Recognition of a bis(5'-nucleosyl)-tetraphosphatase by a nanobody

The surface covered by this nanobody is a patchwork of helices and loops, mixing charged, aromatic and aliphatic side chains, on the symmetrical bis(5'-nucleosyl)-tetraphosphatase of an Oscillospiraceae bacterium. The binder meets it mainly through CDR3, its third hypervariable loop. All structures and binding effects here are computed, not measured.

Target sequence: MCKEITVAALDTLRALVGEKMSEYRFAHTRGVEQAVGELCALYLPEAAPQLRAAALLHDITKEWPREQAAAYIEAHGIALRPDEAASPKIWHGITAPLVIADEFSAFATPTVLSAVRWHTTGRSGMTLTEALLYLADYMEPTRTFADCVALRQAFFEAEPEKMDMAARLRHLWRVLLLSFDDTLAALAAEGAPVCADTLAAREYAAKMISRKEAEV

Starting binder: QVQLQESGGGLVQAGGSLRLSCAASGSIIRGRNVGWYRQAPGKEREFVAGITRRGIKVYADSVKGRFTISRDNAKNTVYLQMNSLKPEDTAVYYCAVEPYFHKYSDTDNVAIASYWGQGTQVTVSS

Backbone model:
């Protein structure tokens, strides 16, 4: 077993997180927790406690004013790349792991920290736990944007529970590629900056679709 | 800035049909995700159907098989064909042009993030 995060610890964490964000954000947060539970059952059941904790914590700094996030990043000695500095909407992926380490240390495992760090942008070489949180965040059941509903439909209507693991993993990366393509298209249409990590994550997903699991 | 106008509502007997239209000023619907929502008295607004910019159609379970969403980009219009109507379909129906959604977005829910048209009343009598 990975680090033991108990049901009781998760219940306590859920109550604490609910006090640190709006009702709207907390409803989304609970949706992500539900979605990672379902995804972990399909792909990595032993990670479910850690990914539920990551889900609860992933947006803990999302509602910070930009100035607060910038000050926190500077206070921790982190230098943003120009593309990161241009994209303040991704900064909670940087600040949330720092808050977790400072204020929620019982949950500050490498798995939790990396999943939260990369949940917004993805990255090249993203791990399975990082991929599961990213996808859960995109398609969790409270999201009503048509692209989110369509991605959720594409994932579940293919009946991944009936696939063998190699096919199921290819399905995961195929749906992730769709999410990256939709994200990049929406950023371009909005005229918003693109973080380089998202471009790299998209290319990584495309590579993972073409690989056989036995060739890892 | 964007004006959305729903039309095509009215009174219909159960089992009947209506076709709703959502038109917008300019070309704002073209290339965008568009959704239909409804709100019955005393209830929260709920999703009915959506069409993505790529033409993928999505439906709430309660209307699947009875309602069809479509778009005509040349007319800058989205339609909701409603067949086999039931009294529980009685509501004010709204369309929304979705704000851009992507992983960097600040909001996760169209109902919070979008502006809405005036709505069109659909009443289904038994």
């Amino acid at each position: 077993m990975c680090k033991e995060i108990t049901v009781a610890a998760l219940d306590t964490l859920r109550a604490l997180v609910g006090e640190k964000m709006s009702e709207y954000r907390f409803a989304h947060t609970r949706g992500v927790e539900q979605a990672v539970g379902e995804l972990c059952a399909l792909y990595l059941p032993e990670a479910a406690p850690q990914l539920r904790a990551a889900a609860l914590l992933h947006d803990i700094t999302k509602e910070w004013p930009r100035e607060q996030a910038a000050a926190y990043i500077e206070a921790h000695g982190i230098a943003l790349r120009p593309d990161e500095a241009a994209s303040p909407k991704i900064w909670h992926g940087i600040t949330a792991p720092l808050v977790i380490a400072d204020e929620f240390s019982a949950f500050a495992t490498p798995t939790v920290l990396s999943a939260v760090r990369w949940h917004t942008t993805g990255r090249s070489g993203m791990t399975l736990t990082e991929a599961l949180l990213y996808l859960a965040d995109y398609m969790e059941p409270t999201r009503t944007f048509a692209d989110c509903v369509a991605l959720r439909q594409a994932f579940f209507e293919a009946e991944p529970e009936k696939m063998d693991m190699a096919a199921r993993l290819r399905h995961l990366w195929r749906v992730l590629l769709l999410s990256f393509d939709d994200t990049l298209a929406a950023l371009a249409a909005e005229g918003a900056p693109v973080c380089a990590d998202t471009l790299a994550a998209r290319e990584y997903a495309a590579k993972m679709i073409s690989r056989k699991e036995a060739e890892v | 800035q964007v004006q959305l106008q729903e039309s095509g509502g009215g009174l219909v007997q159960a089992g009947g049909s209506l076709r709703l239209s959502c038109a917008a000023s300019g070309s704002i619907i073209r290339g965008r995700n568009v959704g239909w929502y409804r709100q019955a008295p005393g209830k929260e607004r709920e999703f009915v159907a959506g069409i993505t910019r790529r033409g993928i159609k999505v439906y709430a379970d309660s209307v699947k098989g009875r309602f069809t969403i479509s778009r005509d980009n040349a007319k800058n219009t989205v339609y909701l064909q409603m067949n086999s109507l039931k009294p529980e379909d009685t509501a004010v129906y709204y369309c929304a042009v979705e704000p851009y959604f992507h992983k960097y977005s600040d909001t996760d829910n169209v109902a919070i993030a979008s502006y809405w048209g005036q709505g069109t009343q659909v009443t289904v009598s038994s």

Residues are numbered sequentially along each chain, not by an antibody scheme. Substitutions are always in the binder, and each variant is built on the baseline, the best design so far.

1. N33S, T52V, Y104F and I112P span all three loops. Binder N33 and T52 touch target A146, Y104 hydrogen-bonds to target C195 and T198, and I112 has no lasting partner. Engineered into the baseline, the set greatly loosens predicted binding. F104 keeps the ring's packing but lacks the hydroxyl for either hydrogen bond, a plausible part of the cost.

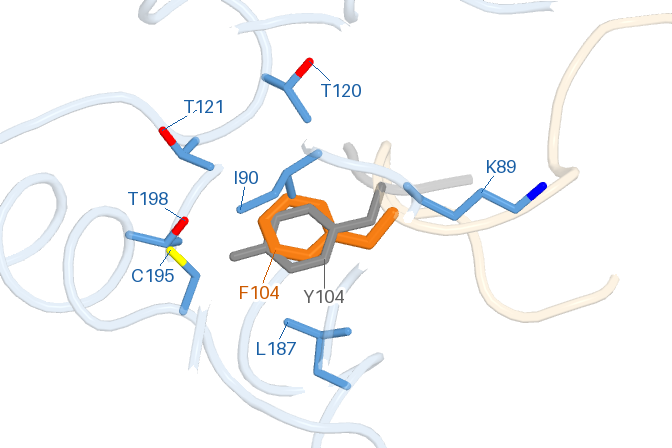
Y104F near target I90, C195 and T198, with the old side chain gray, the new one orange and target residues blue. Each close-up shows one of several predicted models, with close polar atoms joined by dashes; the discussion ignores those that don't recur across predictions.

2. Y100H, F101Y and K103P replace a tyrosine on target A189 and E190, a phenylalanine among target Y138, R143 and F145, and a lysine paired with target D137. The variant is predicted to underperform the baseline. Y101 adds a hydrogen bond to target R143, but the D137 salt bridge and binder E98's bond to target A146 disappear, perhaps outweighing that gain.

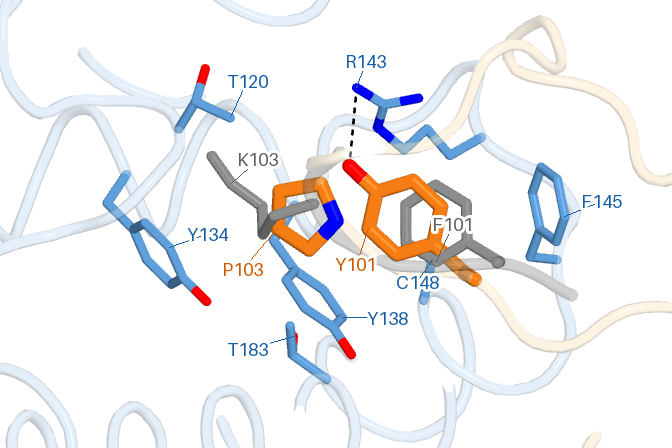
F101Y and K103P with target Y134, Y138, R143 and F145.

3. T52M and D106E alter a threonine on target A146 and an aspartate salt-bridged to target K89. Together they sharply lower computed affinity. M52 spreads onto target D147 and A150, while E106 finds no stable partner and its neighbors lose contacts. Either longer side chain may be shifting CDR3.

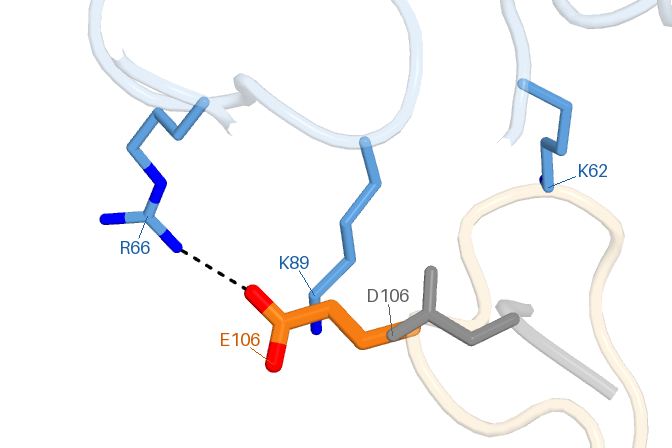
D106E with target K62, R66 and K89.

4. R53F and P99G change an arginine grazing target A185 and a proline resting on target F145. The substitutions reduce predicted affinity. F53 settles against A185, but G99 scarcely reaches F145, and contacts farther along CDR3 fade, possibly because glycine slackens the loop.

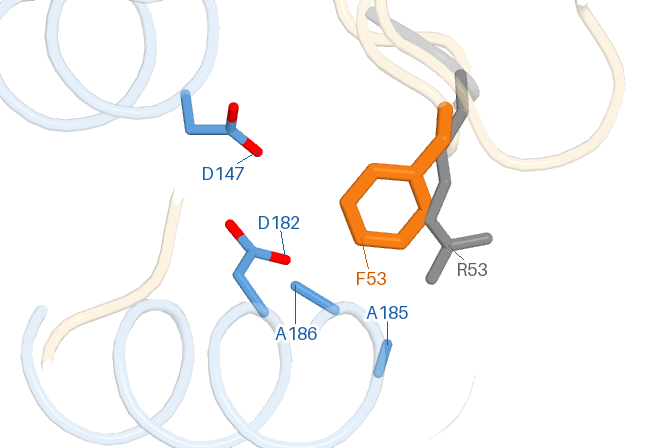
R53F with target D182, A185 and A186.

5. Y104W and D108S replace the tyrosine bonded to target C195 and T198 and an aspartate bridging target R25 and R143. Afterward, the binder is expected to bind more loosely. W104 still packs but loses both tyrosine hydrogen bonds, and neutral S108 forms neither salt bridge. Packing apparently cannot replace these polar links.

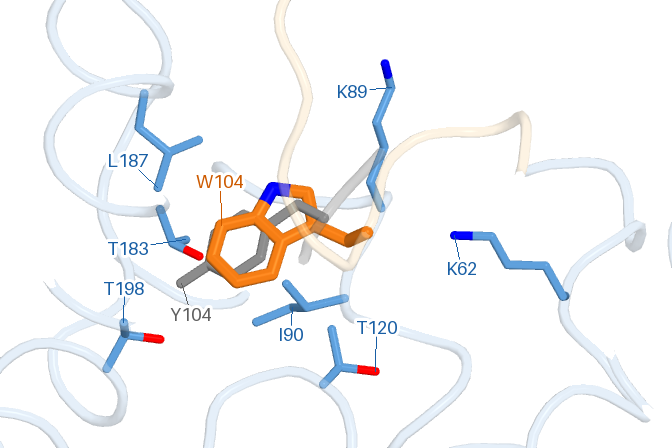
Y104W with target K62, I90, L187 and T198.

6. Y100N and D106S shrink side chains that meet target A189 and E190, and target K89, respectively. Relative to the baseline, they make a poorer predicted binder. N100 hydrogen-bonds to target A186 and E190, and S106 to target R143. These bonds may not repay the lost K89 salt bridge and reduced packing on target F145.

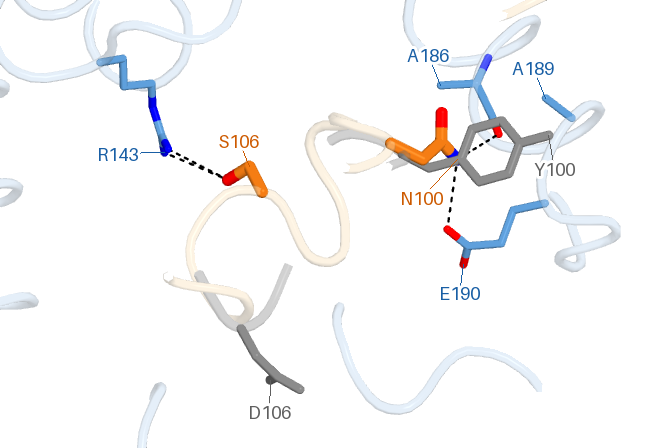
D106S and Y100N with target R143, A186 and E190, the old binder overlaid on the new pose.

7. T52P, F101Y, D106E and V110L alter residues touching target A146, R143, K89 and T144, respectively. Introduced together, they loosen modelled binding. Y101 hydrogen-bonds to R143 and E106 pairs with target R66, but P52 only skims A146 and L110 loses its hold on target T144 and F145. The lost contacts seem the likelier cause.

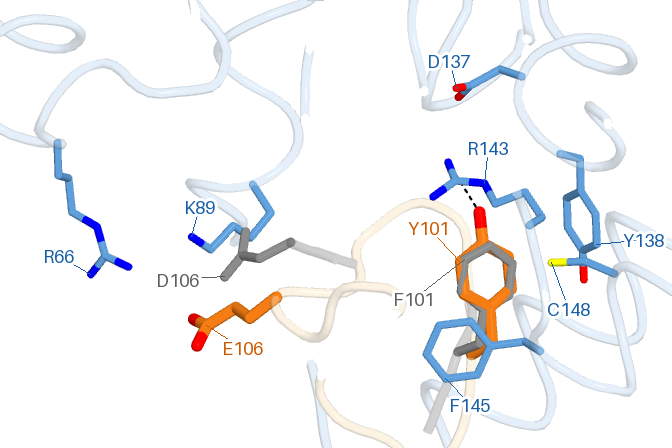
F101Y and D106E with target R66, K89, Y138 and R143.

8. V58A, K103P, N109D and V110P come next. Binder V58 lies on target V149 and A150, K103 pairs with target D137, N109 brushes target Y24, and V110 covers target T144 and F145. The set underperforms the baseline in the prediction. The D137 salt bridge goes, yet all four new residues pack against the target, so the contacts offer no clear explanation.

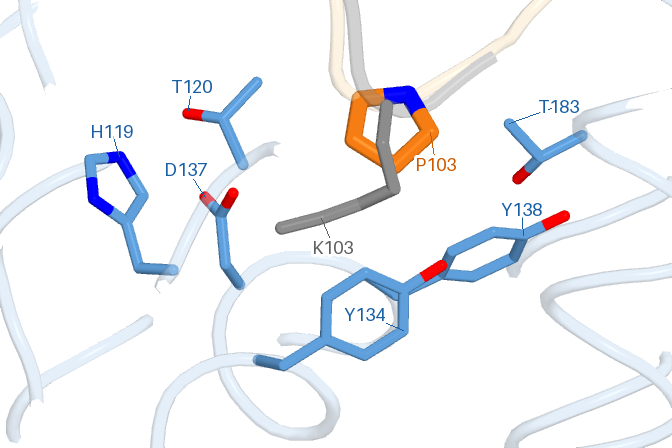
K103P with target T120, Y134, D137 and Y138.

9. I56G, Y104D and D106N replace an isoleucine on target A150, a ring against target I90 and L187, and the salt-bridge partner of target K89. Computed affinity falls below baseline. G56 loses contact, N106 only grazes K89, and D104 keeps a bond to target T198 but sheds most of the packing. A carboxylate probably suits this partly hydrophobic site poorly.

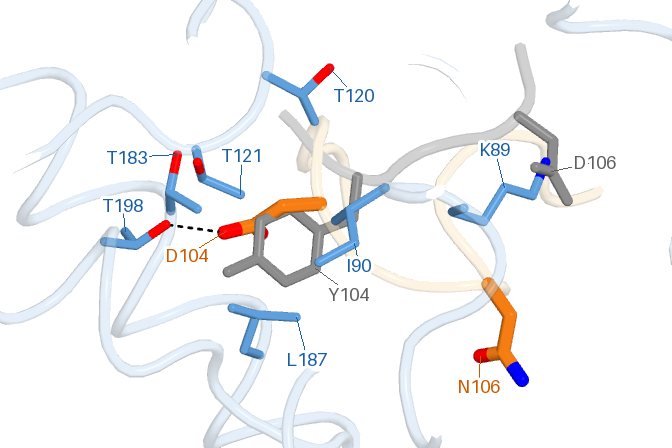
Y104D and D106N with target K89, I90, L187 and T198.

10. Y100H and V110I change the tyrosine on target A189 and E190 and the valine on target T144 and F145. The pair reduces modelled affinity. H100 shifts to target A186, while I110 loses the backbone hydrogen bond to T144 and hardly meets F145. As with leucine, the site may not accommodate the added bulk.

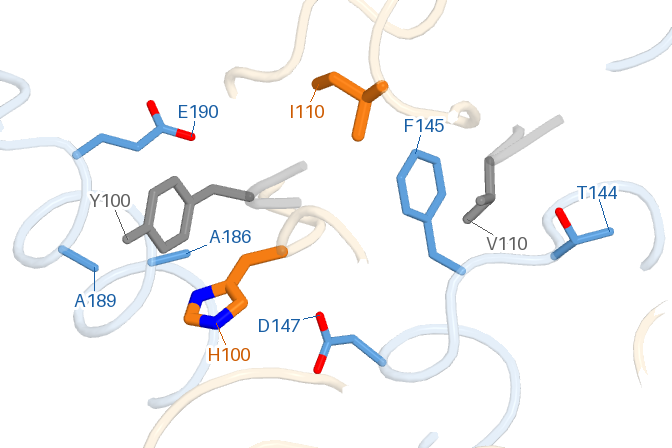
Y100H and V110I with target T144, F145, A186 and E190.

11. R54N and D108E alter residues salt-bridged to target D182, and to target R25 and R143, respectively. The resulting binder is expected to bind more loosely. N54 loses its ion pair, and E108 retains only the one with R25. Aspartate's shorter reach may be better suited to engaging both arginines.

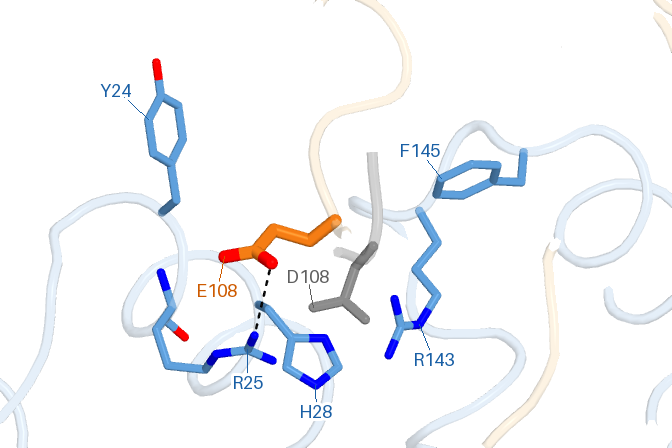
D108E with target Y24, R25 and R143.

12. F101M, D106W, T107Q and N109I remodel CDR3, where F101 lies among target Y138, R143, F145 and C148, D106 pairs with target K89, T107 bonds to target Y24, and N109 brushes it. The result is a poorer predicted binder. Q107 gains a network of hydrogen bonds and W106 moves onto Y138 and R143, but M101 retains only F145. The rearrangement apparently fails to make up for the contacts it displaces.

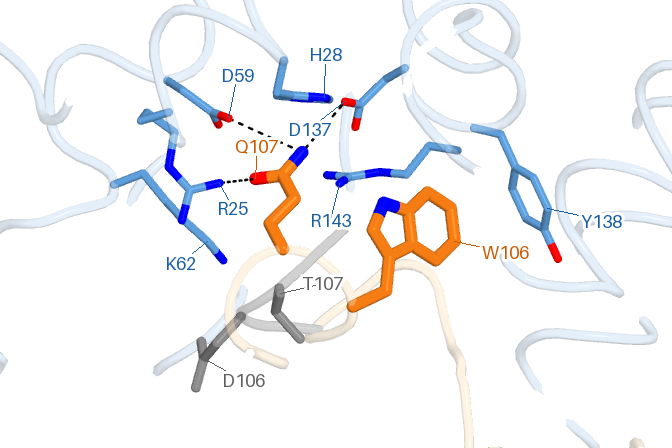
T107Q and D106W with target R25, H28, Y138 and R143.

13. N33S and K103P replace an asparagine touching target A146 and D147 and the lysine paired with target D137. Engineered into the baseline, still the starting design, they tighten predicted binding, and both are carried forward. S33 keeps the D147 hydrogen bond, P103 lies against target T120, Y134, Y138 and T183, and binder framework residues Y37 and F47 gain contacts. Proline may stiffen the loop while presenting a nonpolar face to the tyrosines. Neither substitution is tested alone, and both appear in earlier losing variants, so context seems to matter.

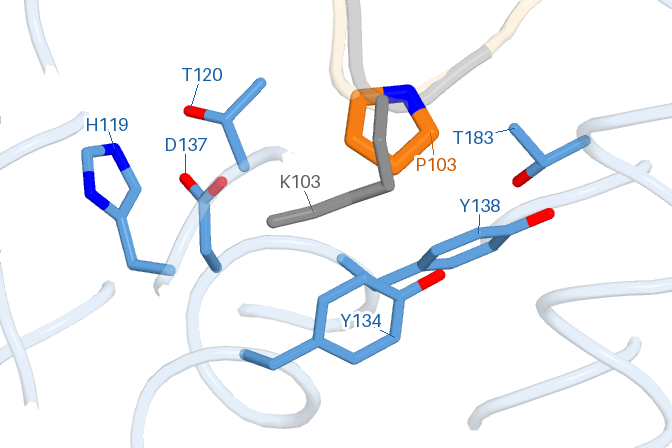
K103P with target Y134, D137, Y138 and T183.

14. H102W, Y104R and D108N replace residues hydrogen-bonded to target E190, T198 and Y24, respectively. The variant is predicted to underperform the new baseline by a wide margin. W102 packs elsewhere without the E190 bond, R104 makes only glancing contacts, and N108 lacks the salt bridge to target R25. Disturbing several anchors at once probably accounts for the size of the loss.

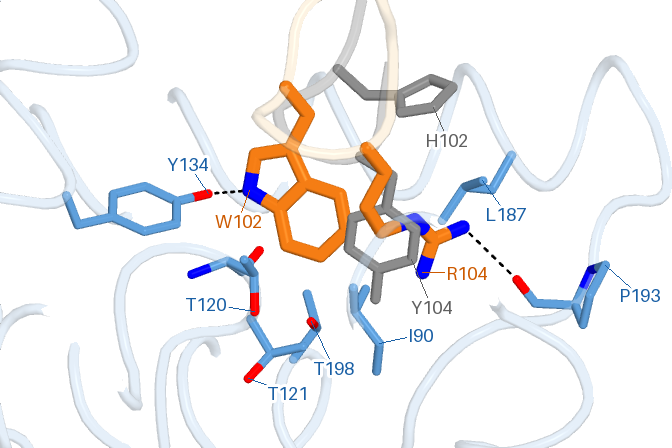
Y104R and H102W with target I90, T121, L187 and T198.

15. G50F and F101Q change a glycine just reaching target A146 and the ring among target Y138, R143, F145 and C148. Computed affinity drops far below baseline. F50 gains packing, but binder Y37 and F47 lose their contacts, and Q101 no longer packs against Y138 or R143. Crowding at binder position 50 and the missing ring at 101 may both contribute.

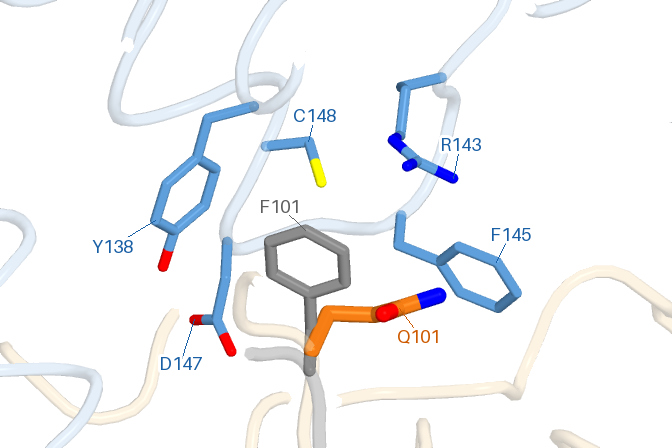
F101Q with target Y138, R143, F145 and C148.

16. E98Q, F101Y, D106E and A113S alter residues touching target A146, R143 and K89, respectively, plus an alanine with no regular partner. The substitutions enhance predicted affinity and join the baseline. Q98 keeps the bond to the A146 backbone, Y101 adds one to R143, E106 pairs with target R66, and S113 grazes target F145. Adding polar links while preserving ring packing may help, although Y101 and E106 make the same links in variant 7, which loses.

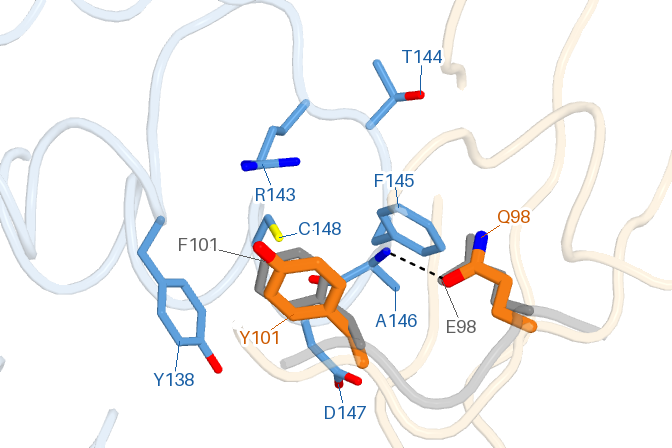
F101Y and E98Q with target Y138, R143, F145 and A146.

17. Y100Q, S105I and T107N replace a tyrosine on target A186, A189 and E190, a serine skimming target K89, and a threonine now without a stable contact. Relative to the baseline, they make a better predicted binder and are kept. Q100 bonds to the backbone of target D182, I105 packs against target F145, and N107 brushes the same ring. Added nonpolar contact and a new backbone bond from binder Y101 to target D147 may contribute.

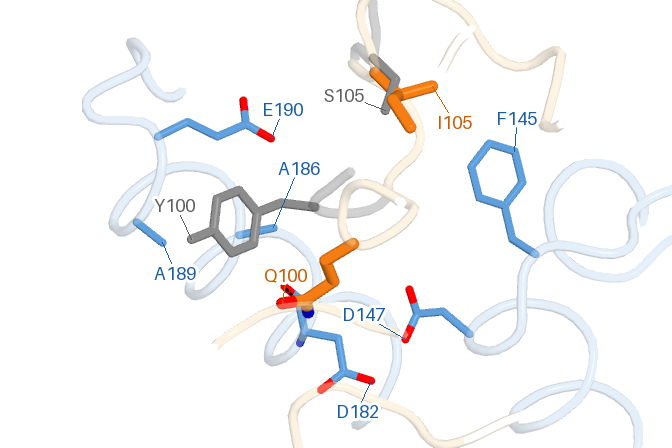
Y100Q and S105I with target F145, D182 and A186.

The best design is variant 17, predicted to bind far better than the start. It carries N33S, E98Q, Y100Q, F101Y, K103P, S105I, D106E, T107N and A113S.

Final binder: QVQLQESGGGLVQAGGSLRLSCAASGSIIRGRSVGWYRQAPGKEREFVAGITRRGIKVYADSVKGRFTISRDNAKNTVYLQMNSLKPEDTAVYYCAVQPQYHPYIENDNVAISSYWGQGTQVTVSS

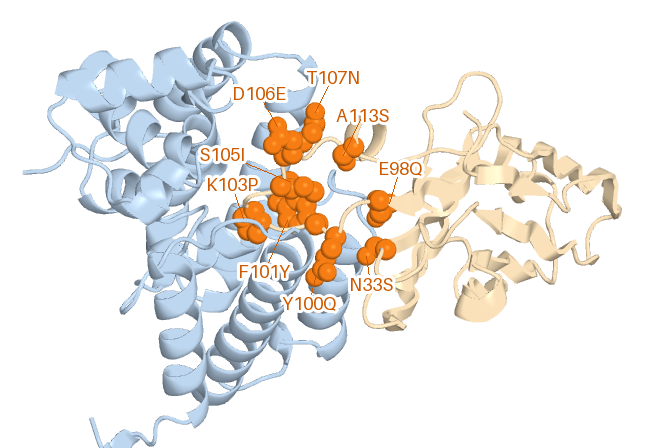
The final complex, with the target pale blue, the binder pale orange and side chains that differ from the start as orange spheres.

The predictions favor an interface carried by binder positions 101 to 104 and 108. Position 101 suits an aromatic ring, with tyrosine also bonding to target R143. Histidine at 102 reaches target E190, and proline at 103 fits against target Y134 and Y138. Tyrosine at 104 combines hydrophobic packing with bonds to target C195 and T198, while aspartate at 108 engages target R25 and R143.

Around this core, the favored binder surrounds target F145 with nonpolar P99, I105 and V110, and keeps salt bridges from R54 to target D182 and from K64 to target E157. Binder E106 has no steady contact in the final model, so its role is uncertain. The predictions argue against replacing binder Y104 or D108, removing the ring at 101, placing glycine at 99, or adding bulk at 50 or 110. Because every variant combines substitutions, these preferences are inferences from sets of changes.